Nanobody variants against NADH-quinone oxidoreductase subunit C

The starting design was a 116-residue nanobody (VHH), modeled against NADH-quinone oxidoreductase subunit C from a Nitrososphaeria archaeon. All structures and binding changes described here came from computer prediction, not from experiments. Residues are numbered sequentially along each chain, not by an antibody scheme.

Target sequence: MNEDEIITSLKNRFGERVHNSKIAKPRRVYVEVDASIIREALSYMRGSLGFDHLSTITGLDSEERIELIYHIVCGNSIVVSMKTNVLKTNPKIGSISDIYVTAELYEREVYDLLGVRFEEHPNLSRLILPEDWPENLHPLRKEATLEQIKSRLSMNGDGINERFND

Starting design: QVQLVESGGGLVQPRGSLRLSCAASGFTISEARVSWYRQAPGKEREMVSTIIVPLNSKNYSDSVKGRFTISRDNAKNTVYLHMNSLKPEDTAVYYCNAAVGLRDPWGQGTQVTVSS

This is the structural model for those sequences.
């Protein structure tokens, strides 16, 4: 199984919902899919193509949208980085924790830091940030500047400010 | 209801040949990853060969490379294992398994016996 065969298979199976595919490096495939098919595409990759391992989920604020990149691995050989995106004003996507059990913690991290909601996640709760962190303050979003974070932490209590004033 | 049925096992002499069949029903193999496993008496089940049908991509264990060939016929919804140059060590129950989406049914197995 080679990189071009993987890309061709995805395009044959999912058609125009597969975009911007490329071979970034030997054994490194990049592909973008519509958010509406992310679960079906990852199920296909895992079951039919044997991508049994999810390494991580990367989140990135790209202004109007939040990009999500699912890094999946077949054996110790091929890595596919499957990118999708959601609107920042309605940042929802289906959880894939039933496809890859390790996604459960990665999705909680993205929820915590970027505010993406993973629908049907078994326990979508805060993972990284302190329990007294302000609601709806997602520190990896572009609007969350250091000044805005400090301002919001001052309104919520001195204890948080002491941890961050080093 | 998804099902896999193996056939083609039997008794064969050393250096002989057999063809095993894995017939699928309730789903099409055209998008499946189909594998042959075997389990000899007192041993753990081991992978023999795998085909990723959408890609026609084939893998073999070191113990069978050059002797066994995996193939498929999408029109018959069937995967084959062509076994040549059989050895007594190939004696086992052979199982097929298919993965498609989140489903991964197993067959019931077919006995292959290579006389010594």

In the binder's CDR1, Glu31 formed a salt bridge with target Arg13 and a backbone hydrogen bond to target Ser48. Binder Arg33 hydrogen-bonded to the target's Gly47 backbone, lay against Ser48 and Gly50, and paired with Asp52. In CDR2, Ile52 and Leu55 packed against target Met1 and Leu49, with Leu55 also reaching Glu5, while Ser57 touched Met1 and hydrogen-bonded to its backbone. In CDR3, Ala99 rested on target Gly47 and Leu102 on target Ile99.

R33Q + S57E probably left the binder holding the target far less tightly than the starting design. The variant could not be placed reliably, so its contacts were unknown. Glutamine lacks the charge that paired binder Arg33 with target Asp52, and glutamate put a longer, charged side chain where Ser57 had met target Met1. Either could have been responsible.

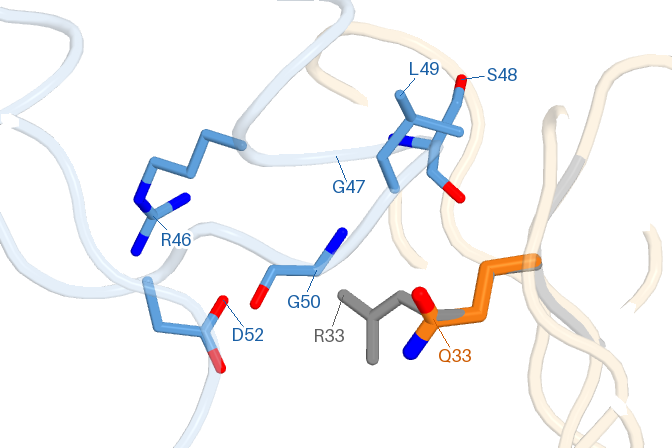
R33Q laid onto the earlier design's pose near target Gly47, Ser48, Gly50 and Asp52, with the old side chain gray, the new one orange and target residues blue. Dashes in these pictures mark polar contacts in a single prediction; some don't hold up in repeat predictions, and the text doesn't count them.

The E31Y + L55Q variant was predicted to bind far more weakly than the starting design. Its position on the target was uncertain. Tyrosine cannot replace binder Glu31's salt bridge to target Arg13, and polar glutamine may have been a poor match for the hydrophobic target residues Met1 and Leu49.

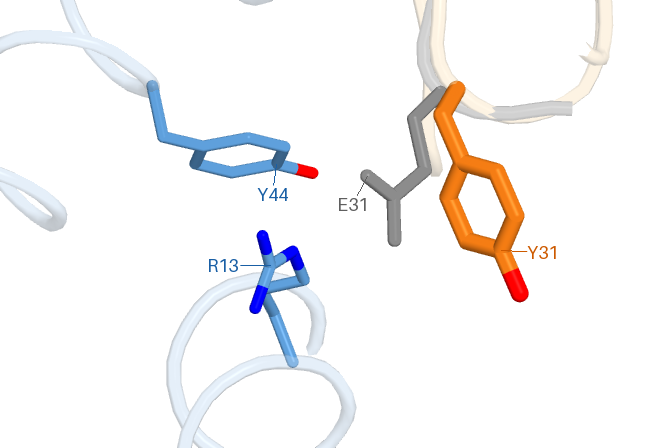
E31Y laid onto the earlier design's pose, with target Arg13 and Tyr44.

Modeling suggested that, upon I52W, the binder lost a great deal of affinity. No dependable binding arrangement emerged. This was a lone substitution, and the likely explanation is that tryptophan's large, rigid ring did not fit where isoleucine had nestled against target Met1 and Leu49.

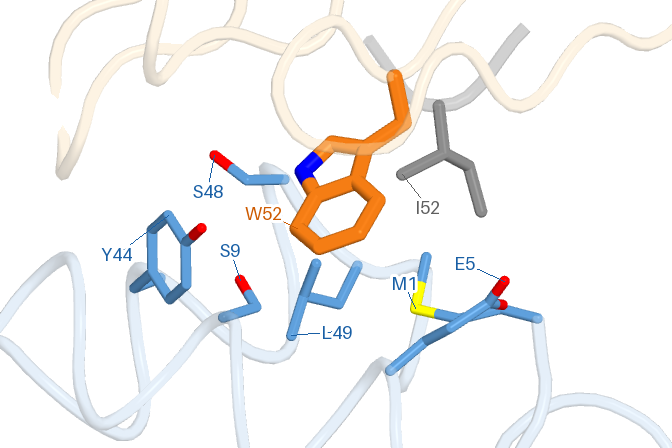
I52W with target Met1, Ser48 and Leu49.

In all likelihood, S57T + A99D left binding much weaker than in the starting design. The model could not settle on a placement. Threonine keeps serine's hydroxyl but adds a branch beside target Met1, while aspartate may have brought an unpartnered charge up against target Gly47.

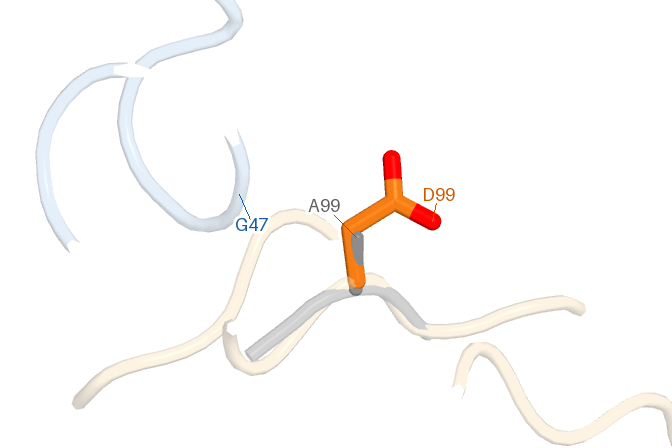
A99D laid onto the earlier design's pose, with target Gly47.

For the R33Y + S57A variant, computed binding was far weaker than for the starting design. Again, no trustworthy complex was found. The substitutions removed both the positive charge facing target Asp52 and the hydroxyl beside target Met1, and their effects could not be separated.

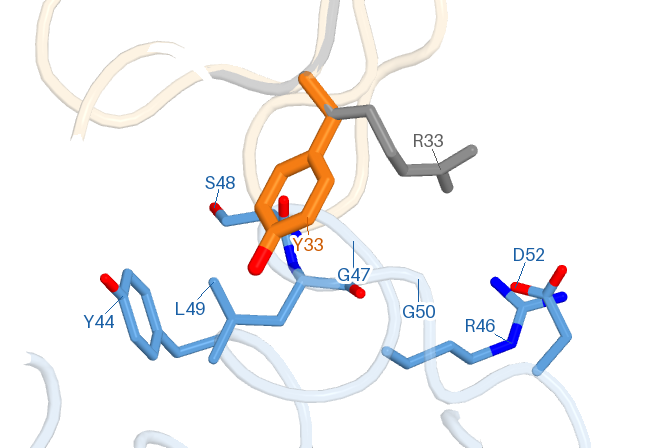
R33Y laid onto the earlier design's pose, with target Gly47, Ser48, Gly50 and Asp52.

Modeling suggested that the binder gained affinity with L55I, and this became the best design so far. Binder Ile55 still packed against target Met1 and Glu5 but no longer reached Leu49. The side chain stayed hydrophobic and equal in size, and the contacts did not explain the gain.

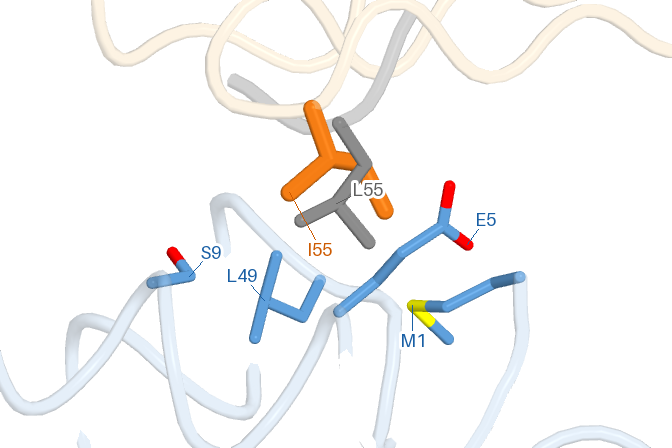
L55I with target Met1, Glu5 and Leu49.

P54T + S57V probably left the binder far less tightly bound than the best design so far. Where the variant sat was unclear. Binder Pro54 had rested against target Tyr44, and replacing its ring may have loosened CDR2. Valine, meanwhile, had no hydroxyl to offer the backbone of target Met1.

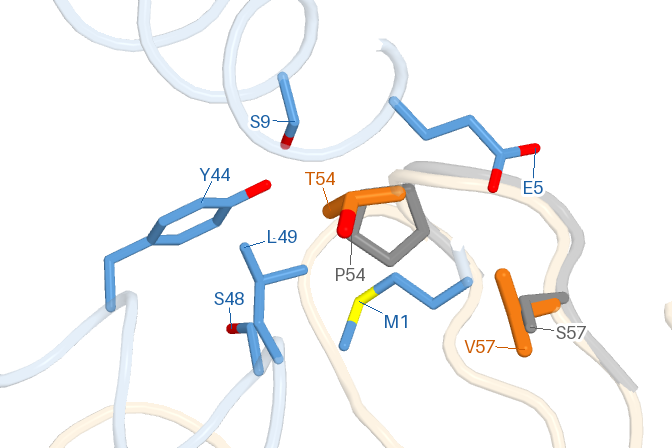
P54T + S57V laid onto the earlier design's pose, with target Met1, Tyr44 and Leu49.

The E31D + I55L variant was expected to bind less strongly than the best design so far. Binder Asp31 kept the salt bridge to target Arg13 and the backbone hydrogen bond to Ser48, but the shorter side chain no longer packed against Arg13. Binder Leu55 regained target Leu49, while binder Arg33 lost touch with target Gly50. Since the variant also undid the favorable L55I, aspartate could not be blamed alone.

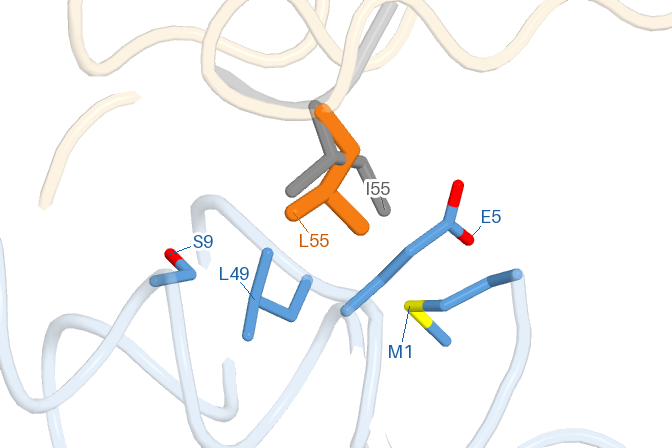
I55L with target Met1, Glu5 and Leu49.

According to the model, P54I + L102V cost the binder much of its affinity. Binder Ile54 only grazed target Ser9, Tyr44 and Leu49, where proline had packed against Tyr44, and neighboring Ile55 lost target Glu5. Binder Val102 kept the contact with target Ile99. A new salt bridge from binder Asp104 to target Arg46 apparently did not make up for the looser CDR2.

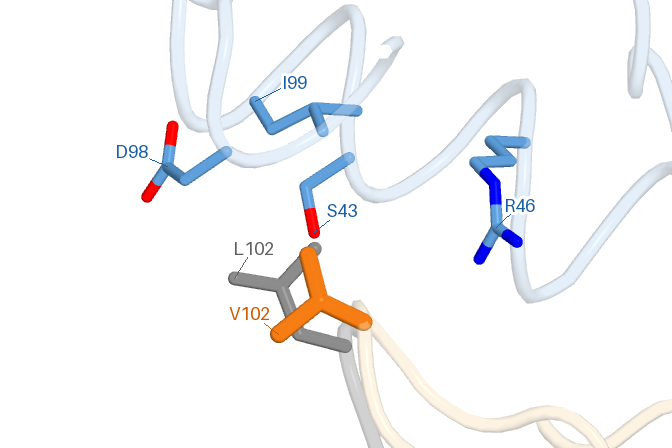
L102V with target Ser43, Arg46 and Ile99.

Most likely, I52L + S57T left the binder gripping the target far less tightly than the best design so far. No reliable placement was obtained. Both substitutions were conservative, but each altered the branching of a side chain beside target Met1, which hints that this spot was sensitive to shape.

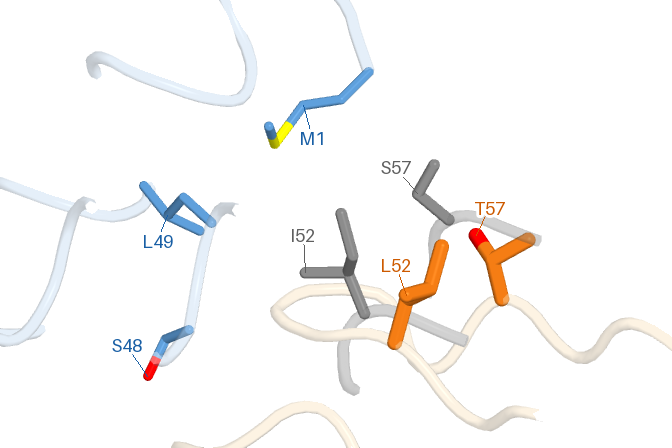
I52L + S57T with target Met1, Ser48 and Leu49.

The A99N + G101F variant was predicted to bind more strongly than the best design so far, and took its place. Binder Gly101 had only brushed target Ser43 and Gly47. Phe101 packed against target Arg13, Glu40, Ser43 and Tyr44 and made a backbone hydrogen bond to Ser48, while binder Asn99 stayed on target Gly47. Binder Leu102 gained target Ser43, Pro54 traded target Tyr44 for Leu49, and Arg33 lost its salt bridge to target Asp52. A ring covering helical surface that glycine had left bare is a plausible reason for the gain, although neither substitution was tried alone.

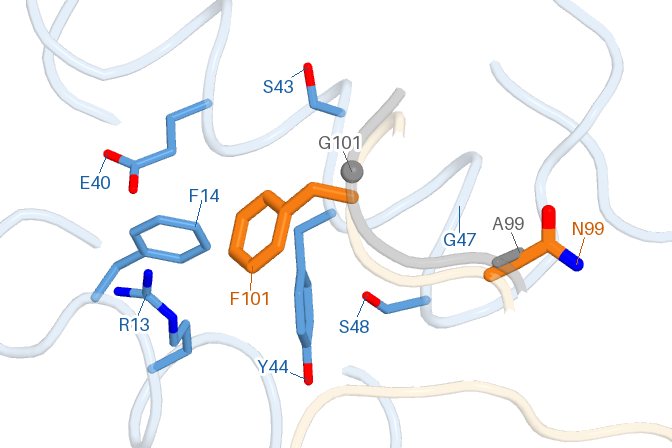
A99N + G101F with target Arg13, Phe14, Glu40, Ser43, Tyr44, Gly47 and Ser48.

Modeling suggested that, upon I55L + V100W, the binder gained affinity, and both substitutions were carried forward. Binder Leu55 now reached target Ile6 and Leu49 as well as Met1 and Glu5, while binder Ile52 lost Met1. Binder Trp100, like the valine before it, made only glancing contact with target Ser48. Leucine had earlier fared worse than isoleucine at position 55, so its value may have depended on the altered CDR3, or tryptophan may have helped indirectly.

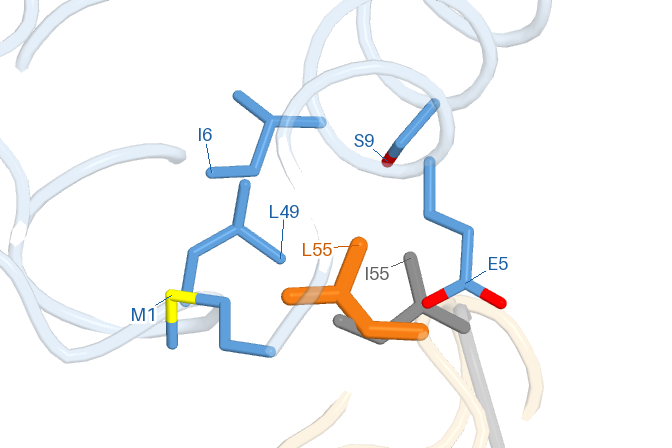
I55L with target Met1, Glu5, Ile6 and Leu49.

L55Y + F101L probably left binding far weaker than in the best design so far. The variant had no well-defined position on the target. Binder Phe101 had by then also reached target Phe14, and leucine is too small and the wrong shape to reproduce a ring's broad contact. Tyrosine at binder position 55 may also have crowded the target's N-terminal residues.

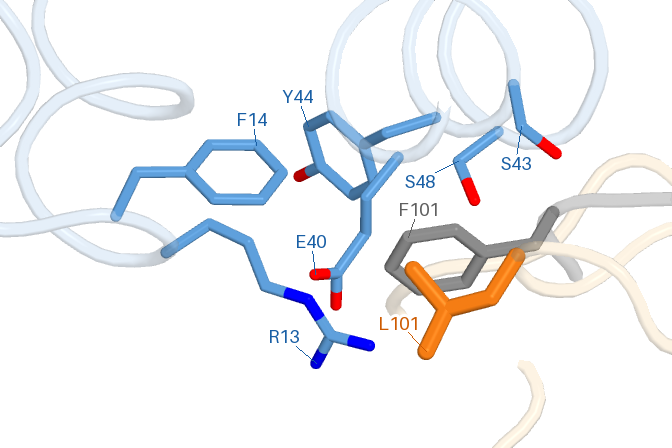
F101L with target Arg13, Phe14, Glu40, Ser43 and Tyr44.

The L55I + F101R variant was computed to bind far less strongly than the best design so far. Binder Arg101 lost the ring's contacts and placed a positive charge near target Arg13, where repulsion is likely. Binder Ile55 kept only target Met1 and Glu5, Pro54 lost target Leu49, and Leu102 lost target Ser43. Binder Arg33 recovered its salt bridge to target Asp52 and hydrogen-bonded to the target's Arg46 backbone, but this did not rescue the variant.

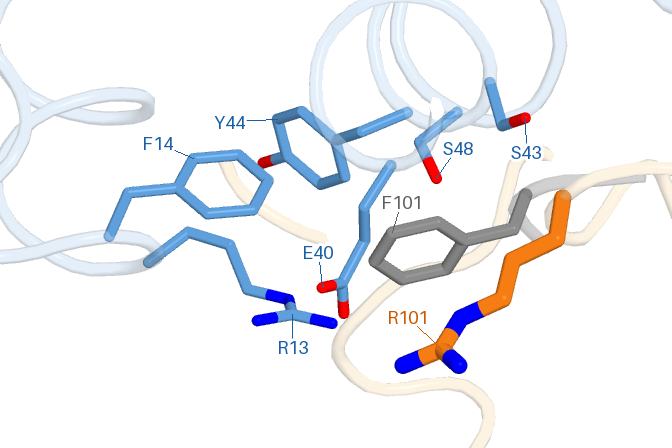
F101R with target Arg13, Phe14, Glu40, Ser43 and Tyr44.

Modeling indicated that affinity fell sharply upon I52R + S57F. The complex was too uncertain to yield contacts. Arginine replaced the binder's hydrophobic contact with target Leu49 by a long, charged side chain, and phenylalanine added bulk where Ser57 had only skimmed target Met1. Either may have obstructed the CDR2 approach.

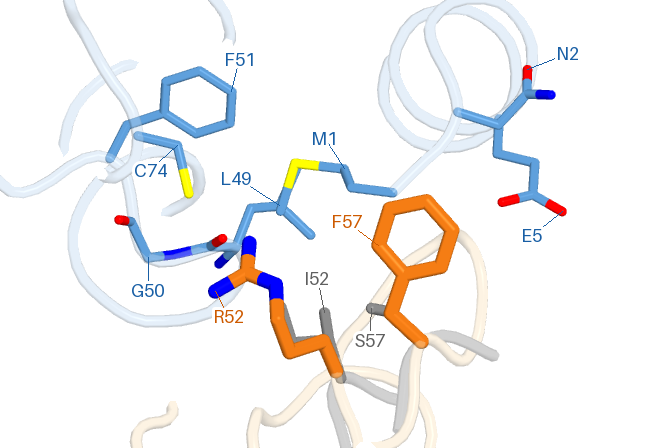
I52R + S57F laid onto the earlier design's pose, with target Met1, Asn2, Glu5 and Leu49.

The best design overall carried A99N + V100W + G101F, with position 55 back at its original leucine. It had a confidently modeled interface and was predicted to bind far more strongly than the starting design.

Final design: QVQLVESGGGLVQPRGSLRLSCAASGFTISEARVSWYRQAPGKEREMVSTIIVPLNSKNYSDSVKGRFTISRDNAKNTVYLHMNSLKPEDTAVYYCNANWFLRDPWGQGTQVTVSS

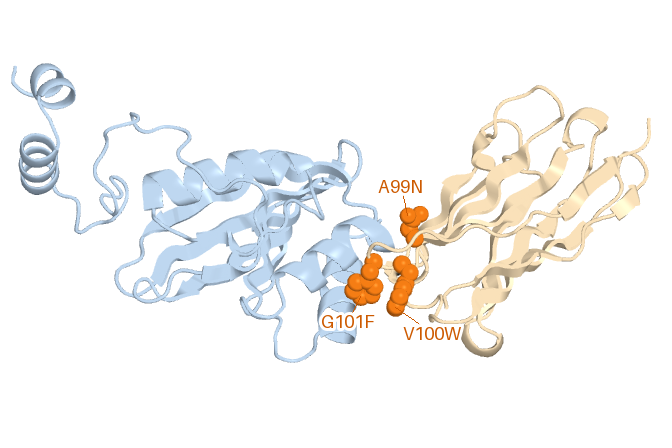
The whole final complex, with the target pale blue, the binder pale orange and the side chains that differ from the start as orange spheres.

For this target, the predictions favored a phenylalanine ring at binder position 101, lying against target Arg13, Phe14, Glu40, Ser43 and Tyr44, and an acidic side chain at 31, preferably glutamate, to pair with target Arg13. They favored compact hydrophobic residues in CDR2, with Ile52 and Pro54 on target Leu49 and Leu55 (or isoleucine, depending on context) against the target's N-terminal residues. Binder Arg33 and Asn99 supported the contact at target Gly47, Leu102 covered target Ser43 and Ile99, and Trp100 had no clear direct role. Binder Arg33, Pro54 and Ser57 appeared best left alone, though they were only ever replaced alongside another substitution. The predictions argued against a bulky ring at 52, polar or aromatic side chains at 55, and losing the ring at 101, particularly for a positive charge beside target Arg13.